# A minibinder for L-2-amino-thiazoline-4-carboxylic acid hydrolase

The target was L-2-amino-thiazoline-4-carboxylic acid hydrolase from Archangiaceae.

Target sequence: MPTPAPPLAQIEVSGKALMALLSAMKIVQDKAVKLLAGHGIAPVERDAWYPLGAVLASMRTILVQIGPNTMKAVGRHVPDHVPFPFPVDSIEAALRAIDAAYKASHRGTGDIGGYAYTSQGNRTGRLVCDNPYPCQMDEGVIETMTERFRPKDSFFVHLIHEPQQCRERGGPHCAYIIRW

Starting binder sequence: QRRKKLTPEQKAEIERQFRRGLAHYKKNYRELEADSSGGEAAAEARSYKRDLRAFKRRYRRRLQ

Predicted structure:
Amino acid sequence: MPTPAPPLAQIEVSGKALMALLSAMKIVQDKAVKLLAGHGIAPVERDAWYPLGAVLASMRTILVQIGPNTMKAVGRHVPDHVPFPFPVDSIEAALRAIDAAYKASHRGTGDIGGYAYTSQGNRTGRLVCDNPYPCQMDEGVIETMTERFRPKDSFFVHLIHEPQQCRERGGPHCAYIIRW
Amino acid sequence: QRRKKLTPEQKAEIERQFRRGLAHYKKNYRELEADSSGGEAAAEARSYKRDLRAFKRRYRRRLQ
């Protein structure tokens, strides 16, 4: 069965995204650097570019050998390191901006998917996440972006992964309901 | 700080959201402590514990 490998082999990821991984693993940074080097990623520099396949393999190693909540922590750190191409001043603007920031963090030829946000009204929205990264990283990104831009009259942002819409359960993408 | 009085319906909705948020933070805290990374997972778990305290403070303020 074909993997998405041929288009992904020609795609590179910004070192800014790898800075998020190092920040999430700051206390055990030597371990993180060694893990990345084991996949051919050395040195890690913010302004460099790295093969997507090596980055994905590194993230799969973290997911399998350390755990899914550490991968979510990587996602929580992504917005600190990956710039948005335009100002963001609301929770829905933040959710719409994820796609643009994602695409700006990649270069090369091939389809890397994306994120599609749809407002459902009544402080509810849906984000479809179609990409080759672990779902847990998406969850961390969404959690951080929504908390940063949570309106003052919103008490809590509830993030619900639709159980039937999950790349890790055989679906073509993940989907999240966000209620604030 | 003084806030306008909440209706019974508004209070009930805030309490429902509080129960959901409380379950969310406690679940994430326990799951993160269970990850095999040790120190790094523990540091992130402490961050969630601080977030849980801030969340509880927001709840109390919302009901004033």

All structures were predicted, and every outcome came from comparing computed interfaces rather than from measurement.

## 1. Phe55→Leu

In silico, the Phe55→Leu variant's affinity improved over the starting design, and it became the incumbent on which the next variant was built. The starting binder could not be placed reliably on the target, whereas Leu55, in helix 2, now packed against target Phe155. The smaller side chain may have fitted that ring better, though there were no earlier contacts to compare.

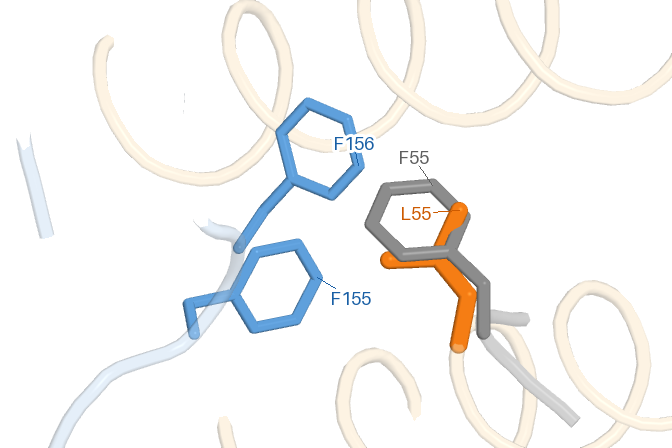
Phe55→Leu beside target Phe155 and Phe156, with the old side chain gray, the new one orange and target residues blue. Here and below, any dashes link polar atoms that lie close in one sampled model; the text follows the consensus of the predictions, so the two can differ.

## 2. Glu44→Leu

The Glu44→Leu variant's predicted binding underperformed the incumbent's. In helix 2, Glu44 had rested on target Ala73, formed a salt bridge with target Arg76 and hydrogen-bonded to target His77. Leucine can make neither polar interaction, which may explain why the variant found no dependable placement. Glu44 stayed.

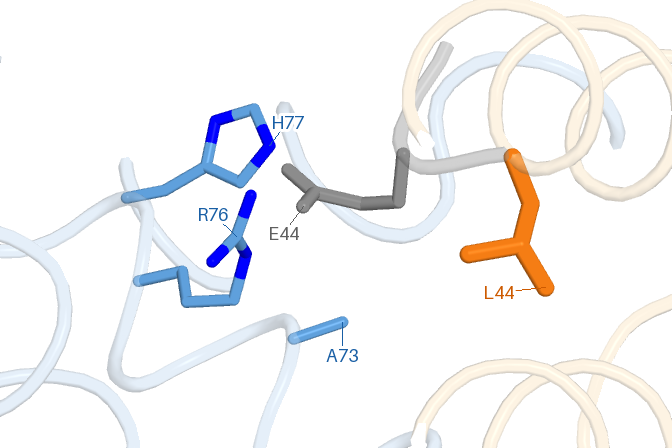
Glu44→Leu overlaid on the earlier pose, with target Ala73, Arg76 and His77.

## 3. Arg62→Trp

Arg62→Trp was a predicted winner for binding and was carried forward. Near the end of helix 2, arginine had packed only against target Phe155, while tryptophan also covered target Asp153 and Ser154. Its broad, flat ring probably suited this loop. Elsewhere, binder Ile14 reached target Phe155, binder Glu40 met target Met25, and binder Ser36 gained a backbone hydrogen bond with target Ile66.

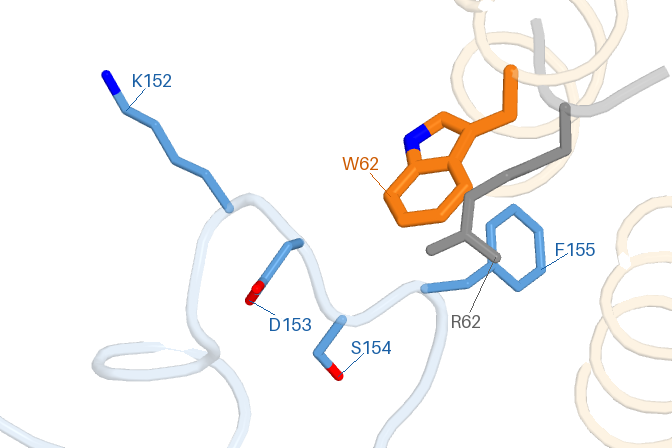
Arg62→Trp with target Lys152, Asp153, Ser154 and Phe155.

## 4. Arg58→Val

In the Arg58→Val variant, modelled binding was far weaker than in the incumbent. Arg58, in helix 2, had formed a salt bridge with target Glu147, lain against target Phe155 and the like-charged Arg150, and hydrogen-bonded to the Phe155 backbone. With valine, no convincing complex emerged, plausibly for want of arginine's reach, charge and hydrogen-bond donors. The change was dropped.

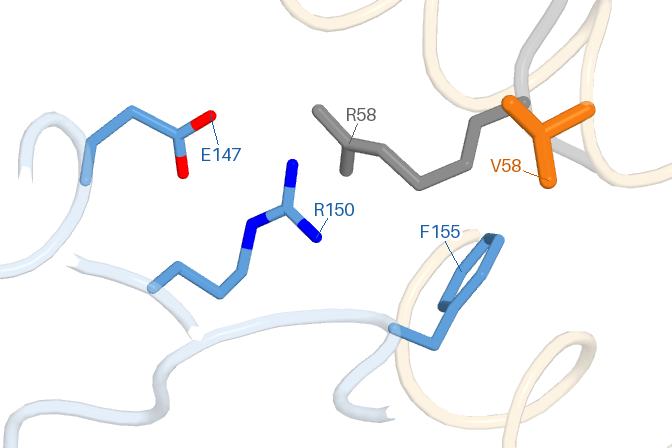
Arg58→Val overlaid on the earlier pose, with target Glu147, Arg150 and Phe155.

## 5. Arg20→Gln, Ser36→Tyr, Arg58→Tyr and Tyr59→Ile

With Arg20→Gln, Ser36→Tyr, Arg58→Tyr and Tyr59→Ile, computed affinity declined sharply, and the incumbent stood. Binder Arg20 had touched target His158, the binder's loop residue Ser36 had hydrogen-bonded to the backbone of target Gln65 and Ile66, and binder Arg58 and Tyr59 had both met target Phe155. The variant had no settled binding mode. Losing Arg58 might have sufficed, but the four effects could not be separated.

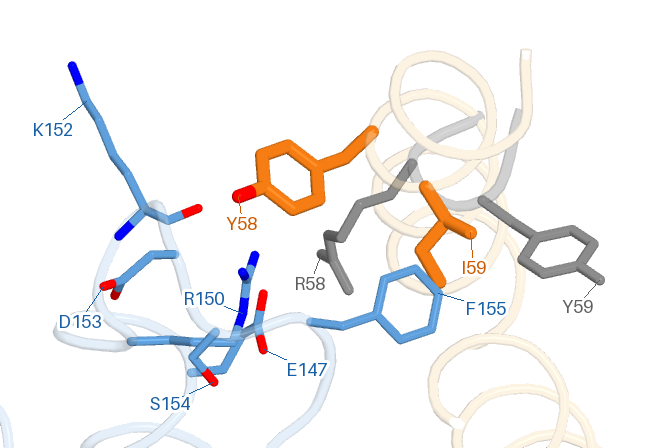
Arg58→Tyr and Tyr59→Ile overlaid on the earlier pose, with target Glu147, Arg150 and Lys152 through Phe155.

## 6. Asp35→Asn

The Asp35→Asn variant fell short of the incumbent in predicted binding and was discarded. Asp35, in helix 1, had nestled against target Ile66, Gly67 and Asn69, hydrogen-bonding to the backbone and side chains of target Asn69 and Thr70. Asparagine only grazed Ile66 and Asn69, and the contacts that binder Ser36 and Glu40 had gained in variant 3 disappeared. Since the two side chains are similar in shape, the charged carboxylate was probably the better hydrogen-bond acceptor here.

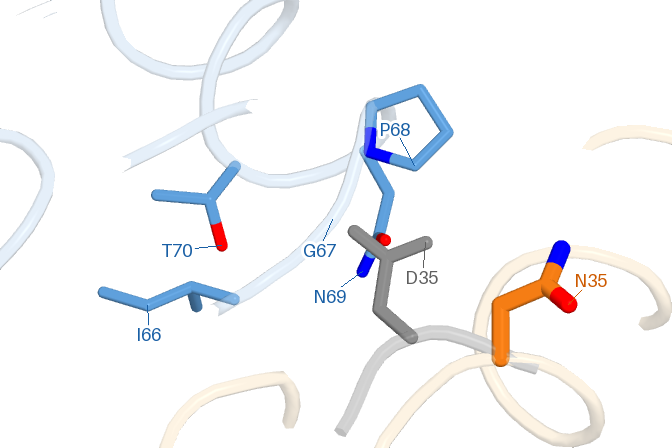
Asp35→Asn with target Ile66 through Thr70.

## 7. Leu32→Phe

Leu32→Phe came out ahead in predicted binding and joined the incumbent. In helix 1, leucine had contacted target Asn69, and phenylalanine extended that packing to target Lys72, perhaps because a ring lies well along lysine's hydrocarbon stem. Binder Tyr48 also gained hydrogen bonds to target Lys72 and Arg76 and packing against target Glu143. These gains apparently outweighed the loss of binder Glu31's hydrogen bond to target Asn69 and of binder Asp35's contacts with target Gly67 and the Thr70 backbone.

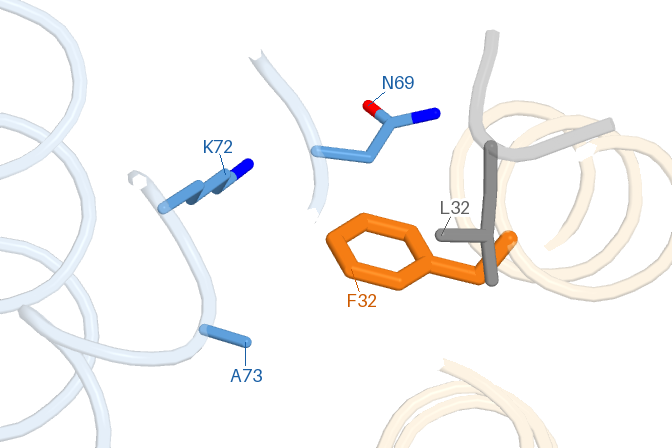
Leu32→Phe with target Asn69, Lys72 and Ala73.

## 8. Glu40→Leu

In the Glu40→Leu variant, modelled binding was about as strong as in the incumbent. This binder loop position kept its contact with target Val28 and exchanged a salt bridge to target Lys31 for packing against target Met25. The nonpolar gain may have offset the ionic loss. Glu40 was retained.

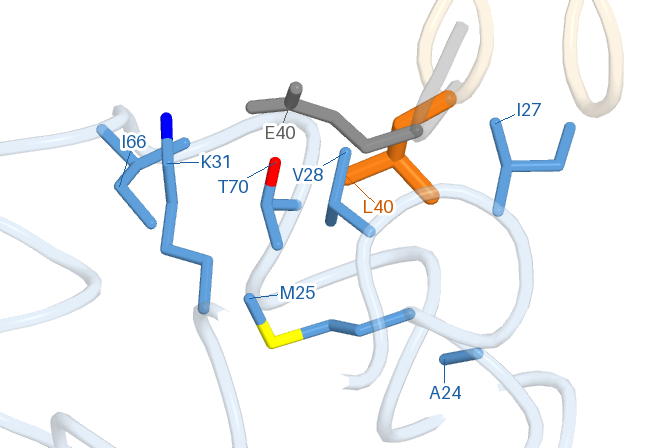
Glu40→Leu with target residues including Met25, Val28 and Lys31.

## 9. Glu31→Ala, Phe32→Tyr, Asp35→Glu and Ala42→Ser

With Glu31→Ala, Phe32→Tyr, Asp35→Glu and Ala42→Ser, computed affinity was on par with the incumbent's, and none was adopted. Binder Tyr32 lost the packing against target Lys72 but hydrogen-bonded to the backbone of target Asn69, while binder Glu35 preserved aspartate's hydrogen bond to that residue. Binder positions 31 and 42 had little contact before or after. The conservative changes seemed tolerated, although opposing effects could have cancelled.

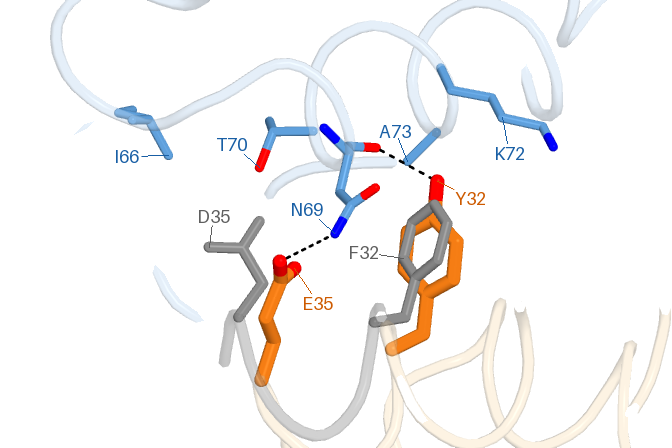
Phe32→Tyr and Asp35→Glu with target residues including Asn69, Thr70 and Lys72.

## 10. Phe18→Ile, Arg20→Lys, Tyr25→Phe and Phe32→Ile

The variant combining Phe18→Ile, Arg20→Lys, Tyr25→Phe and Phe32→Ile greatly underperformed the incumbent in predicted binding and was set aside. These helix 1 residues had all lain against the target: Phe18 on its Phe155, Arg20 on its Phe156 and His158, Tyr25 on its Phe156, and Phe32 on its Asn69 and Lys72. The binder's placement now became uncertain. Replacing two rings with branched isoleucines may have spoiled the fit, but no single change could be blamed.

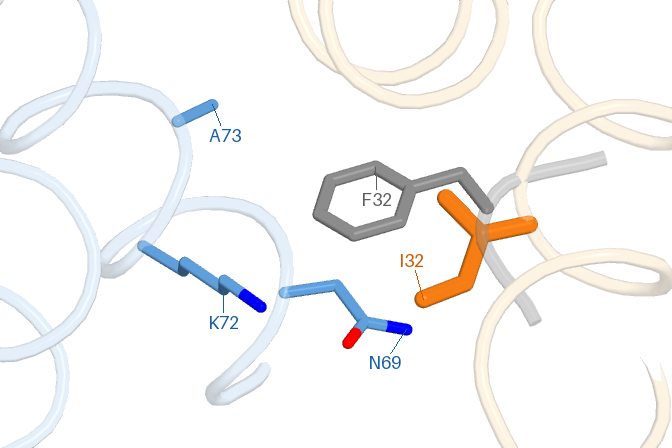
Phe32→Ile overlaid on the earlier pose, with target Asn69, Lys72 and Ala73.

## 11. His24→Tyr, Glu31→Ser, Ala41→His and Ala43→Glu

Together, His24→Tyr, Glu31→Ser, Ala41→His and Ala43→Glu were a predicted winner for binding, and all were kept. In helix 1, Tyr24 preserved histidine's hydrogen bond to target Glu143 and contact with target Phe156, adding packing against Glu143 and a hydrogen bond to target Lys72. Binder Ser31 hydrogen-bonded to target Asn69, which glutamate had only brushed.

Neither alanine had made lasting contact. Now His41, in the binder's loop, lay against target Asn69 and Thr70 and hydrogen-bonded to the latter, while Glu43, in helix 2, formed a salt bridge with target Lys26 and touched target Ile27. Binder Arg58's salt bridge to target Glu147 also reappeared. The wider polar network probably helped, though no change was tested alone.

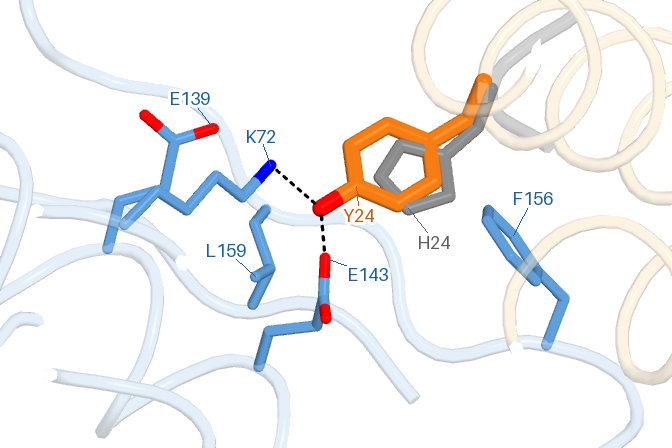
His24→Tyr with target Lys72, Glu139, Glu143, Phe156 and Leu159.

## 12. Gln17→Glu

In the Gln17→Glu variant, expected binding was far weaker than in the incumbent. Gln17, in helix 1, had rested on target Phe155, and with glutamate the binder no longer docked reliably. The shape hardly changed, suggesting that a negative charge was costly beside this nonpolar ring. Gln17 remained.

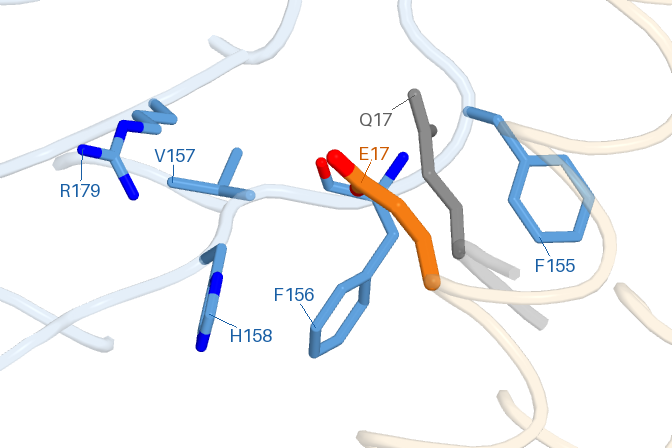
Gln17→Glu overlaid on the earlier pose, with target Phe155 through His158 and Arg179.

## 13. Ile14→Leu

In silico, the Ile14→Leu variant's affinity was about level with the incumbent's. Both isomers packed from helix 1 against target Phe155, and binder Arg20 picked up a contact with target Phe156. Nonpolar character seemed to matter more here than branching. Ile14 was kept.

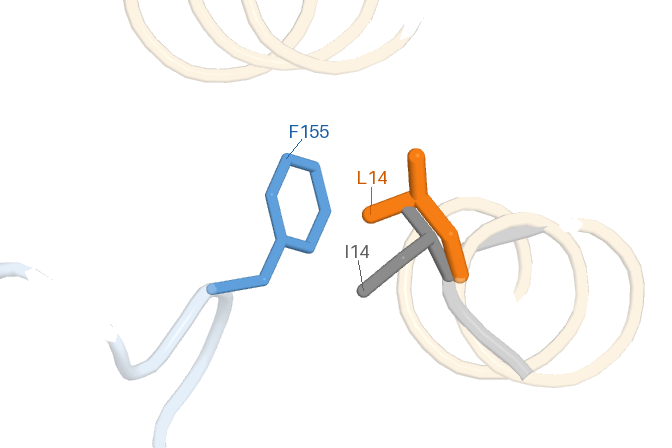
Ile14→Leu with target Phe155.

## 14. His41→Thr

The His41→Thr variant's predicted binding paralleled the incumbent's, so His41 stayed. Threonine still touched target Asn69 from the binder's loop but lost both packing and hydrogen bonding with target Thr70. Either those contacts contributed little, or new packing of binder Glu44 against target Arg76 compensated.

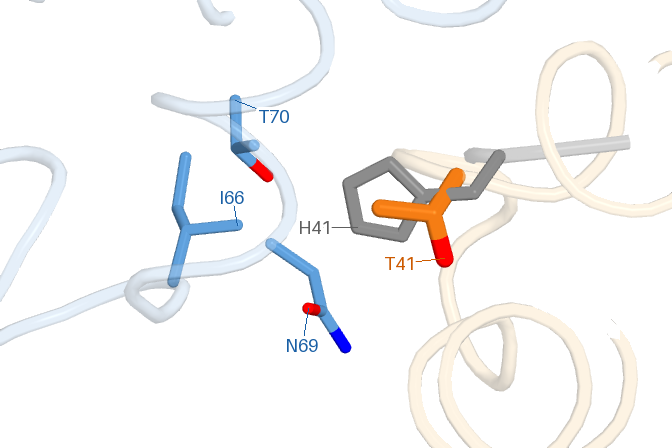
His41→Thr with target Ile66, Asn69 and Thr70.

## 15. Trp62→Ala

Trp62→Ala lost out in predicted binding and was rejected. Alanine still met target Phe155 but no longer reached target Asp153 or Ser154. Binder Arg58 also lost its salt bridge to target Glu147, and binder Asp51 came close to that like charge. As in variant 3, a broad ring appeared to help seat this end of helix 2.

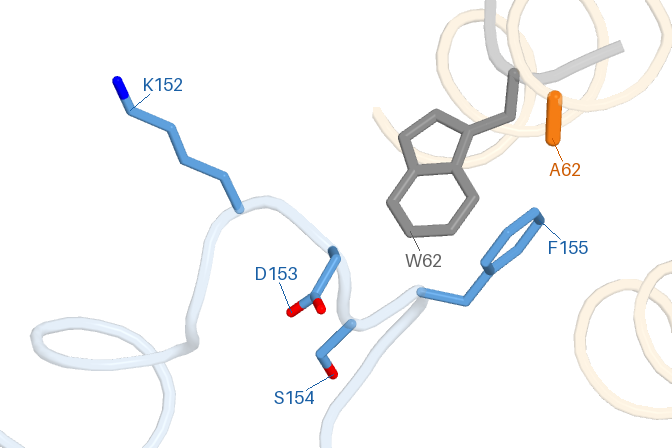
Trp62→Ala with target Lys152, Asp153, Ser154 and Phe155.

## 16. Gln17→Leu, Glu40→Ala, Arg58→Glu and Tyr59→Phe

With Gln17→Leu, Glu40→Ala, Arg58→Glu and Tyr59→Phe, modelled binding was far weaker, and the incumbent was retained. Binder Gln17, Arg58 and Tyr59 had all contacted target Phe155, and binder Glu40 had touched target Val28. No well-defined complex remained. Reversing the charge opposite target Glu147 was a plausible cause, but the other changes may have contributed.

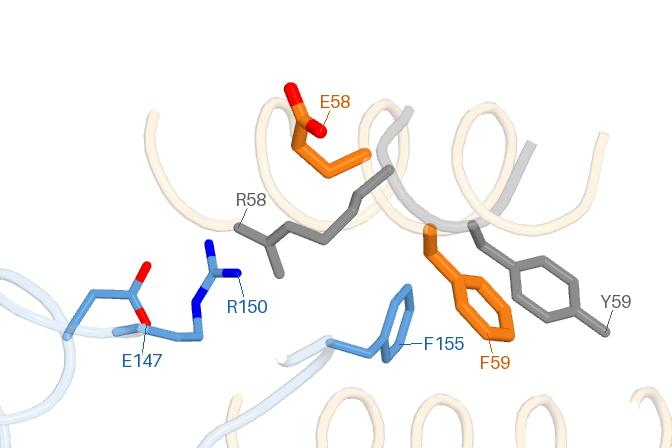
Arg58→Glu and Tyr59→Phe overlaid on the earlier pose, with target Glu147, Arg150 and Phe155.

## What the target wants from a binder

Variant 11 was the best design overall, with far better predicted binding than the start. It carried Phe55→Leu, Arg62→Trp, Leu32→Phe, His24→Tyr, Glu31→Ser, Ala41→His and Ala43→Glu.

Final binder sequence: QRRKKLTPEQKAEIERQFRRGLAYYKKNYRSFEADSSGGEHAEEARSYKRDLRALKRRYRRWLQ

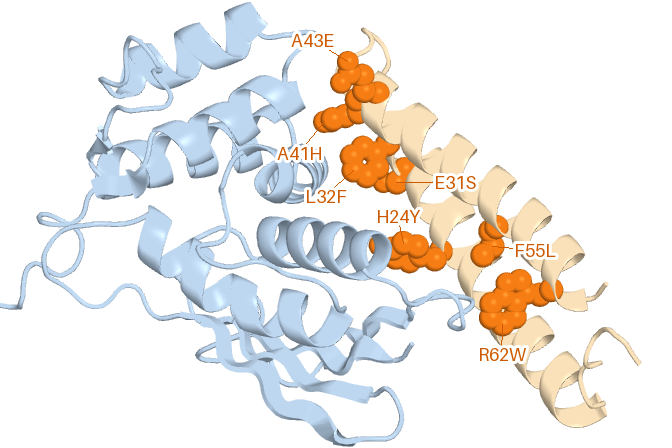
The whole final complex, with the target pale blue, the binder pale orange and side chains that differ from the start as orange spheres.

The predictions favored surrounding target Phe155 with binder Ile14, Gln17, Phe18, Leu55, Arg58, Tyr59 and Trp62. Single changes supported leucine over phenylalanine at 55, a large aromatic at 62, a neutral amide over an acid at 17, and arginine at 58, within reach of target Glu147.

Along the target's helices, they favored rings and polar partners: binder Phe32 against target Asn69 and Lys72, binder Tyr24 and Tyr48 hydrogen-bonding to target Lys72 and Glu143, and carboxylates at binder positions 35 and 44, facing target Asn69 and His77 respectively. Binder positions 14, 40 and 41 tolerated the single alternatives tried.

The binder changes to avoid, on these predictions, were neutralizing Asp35 or Glu44, placing a negative charge at 17, shrinking Trp62 and replacing Arg58, without which every variant fared far worse.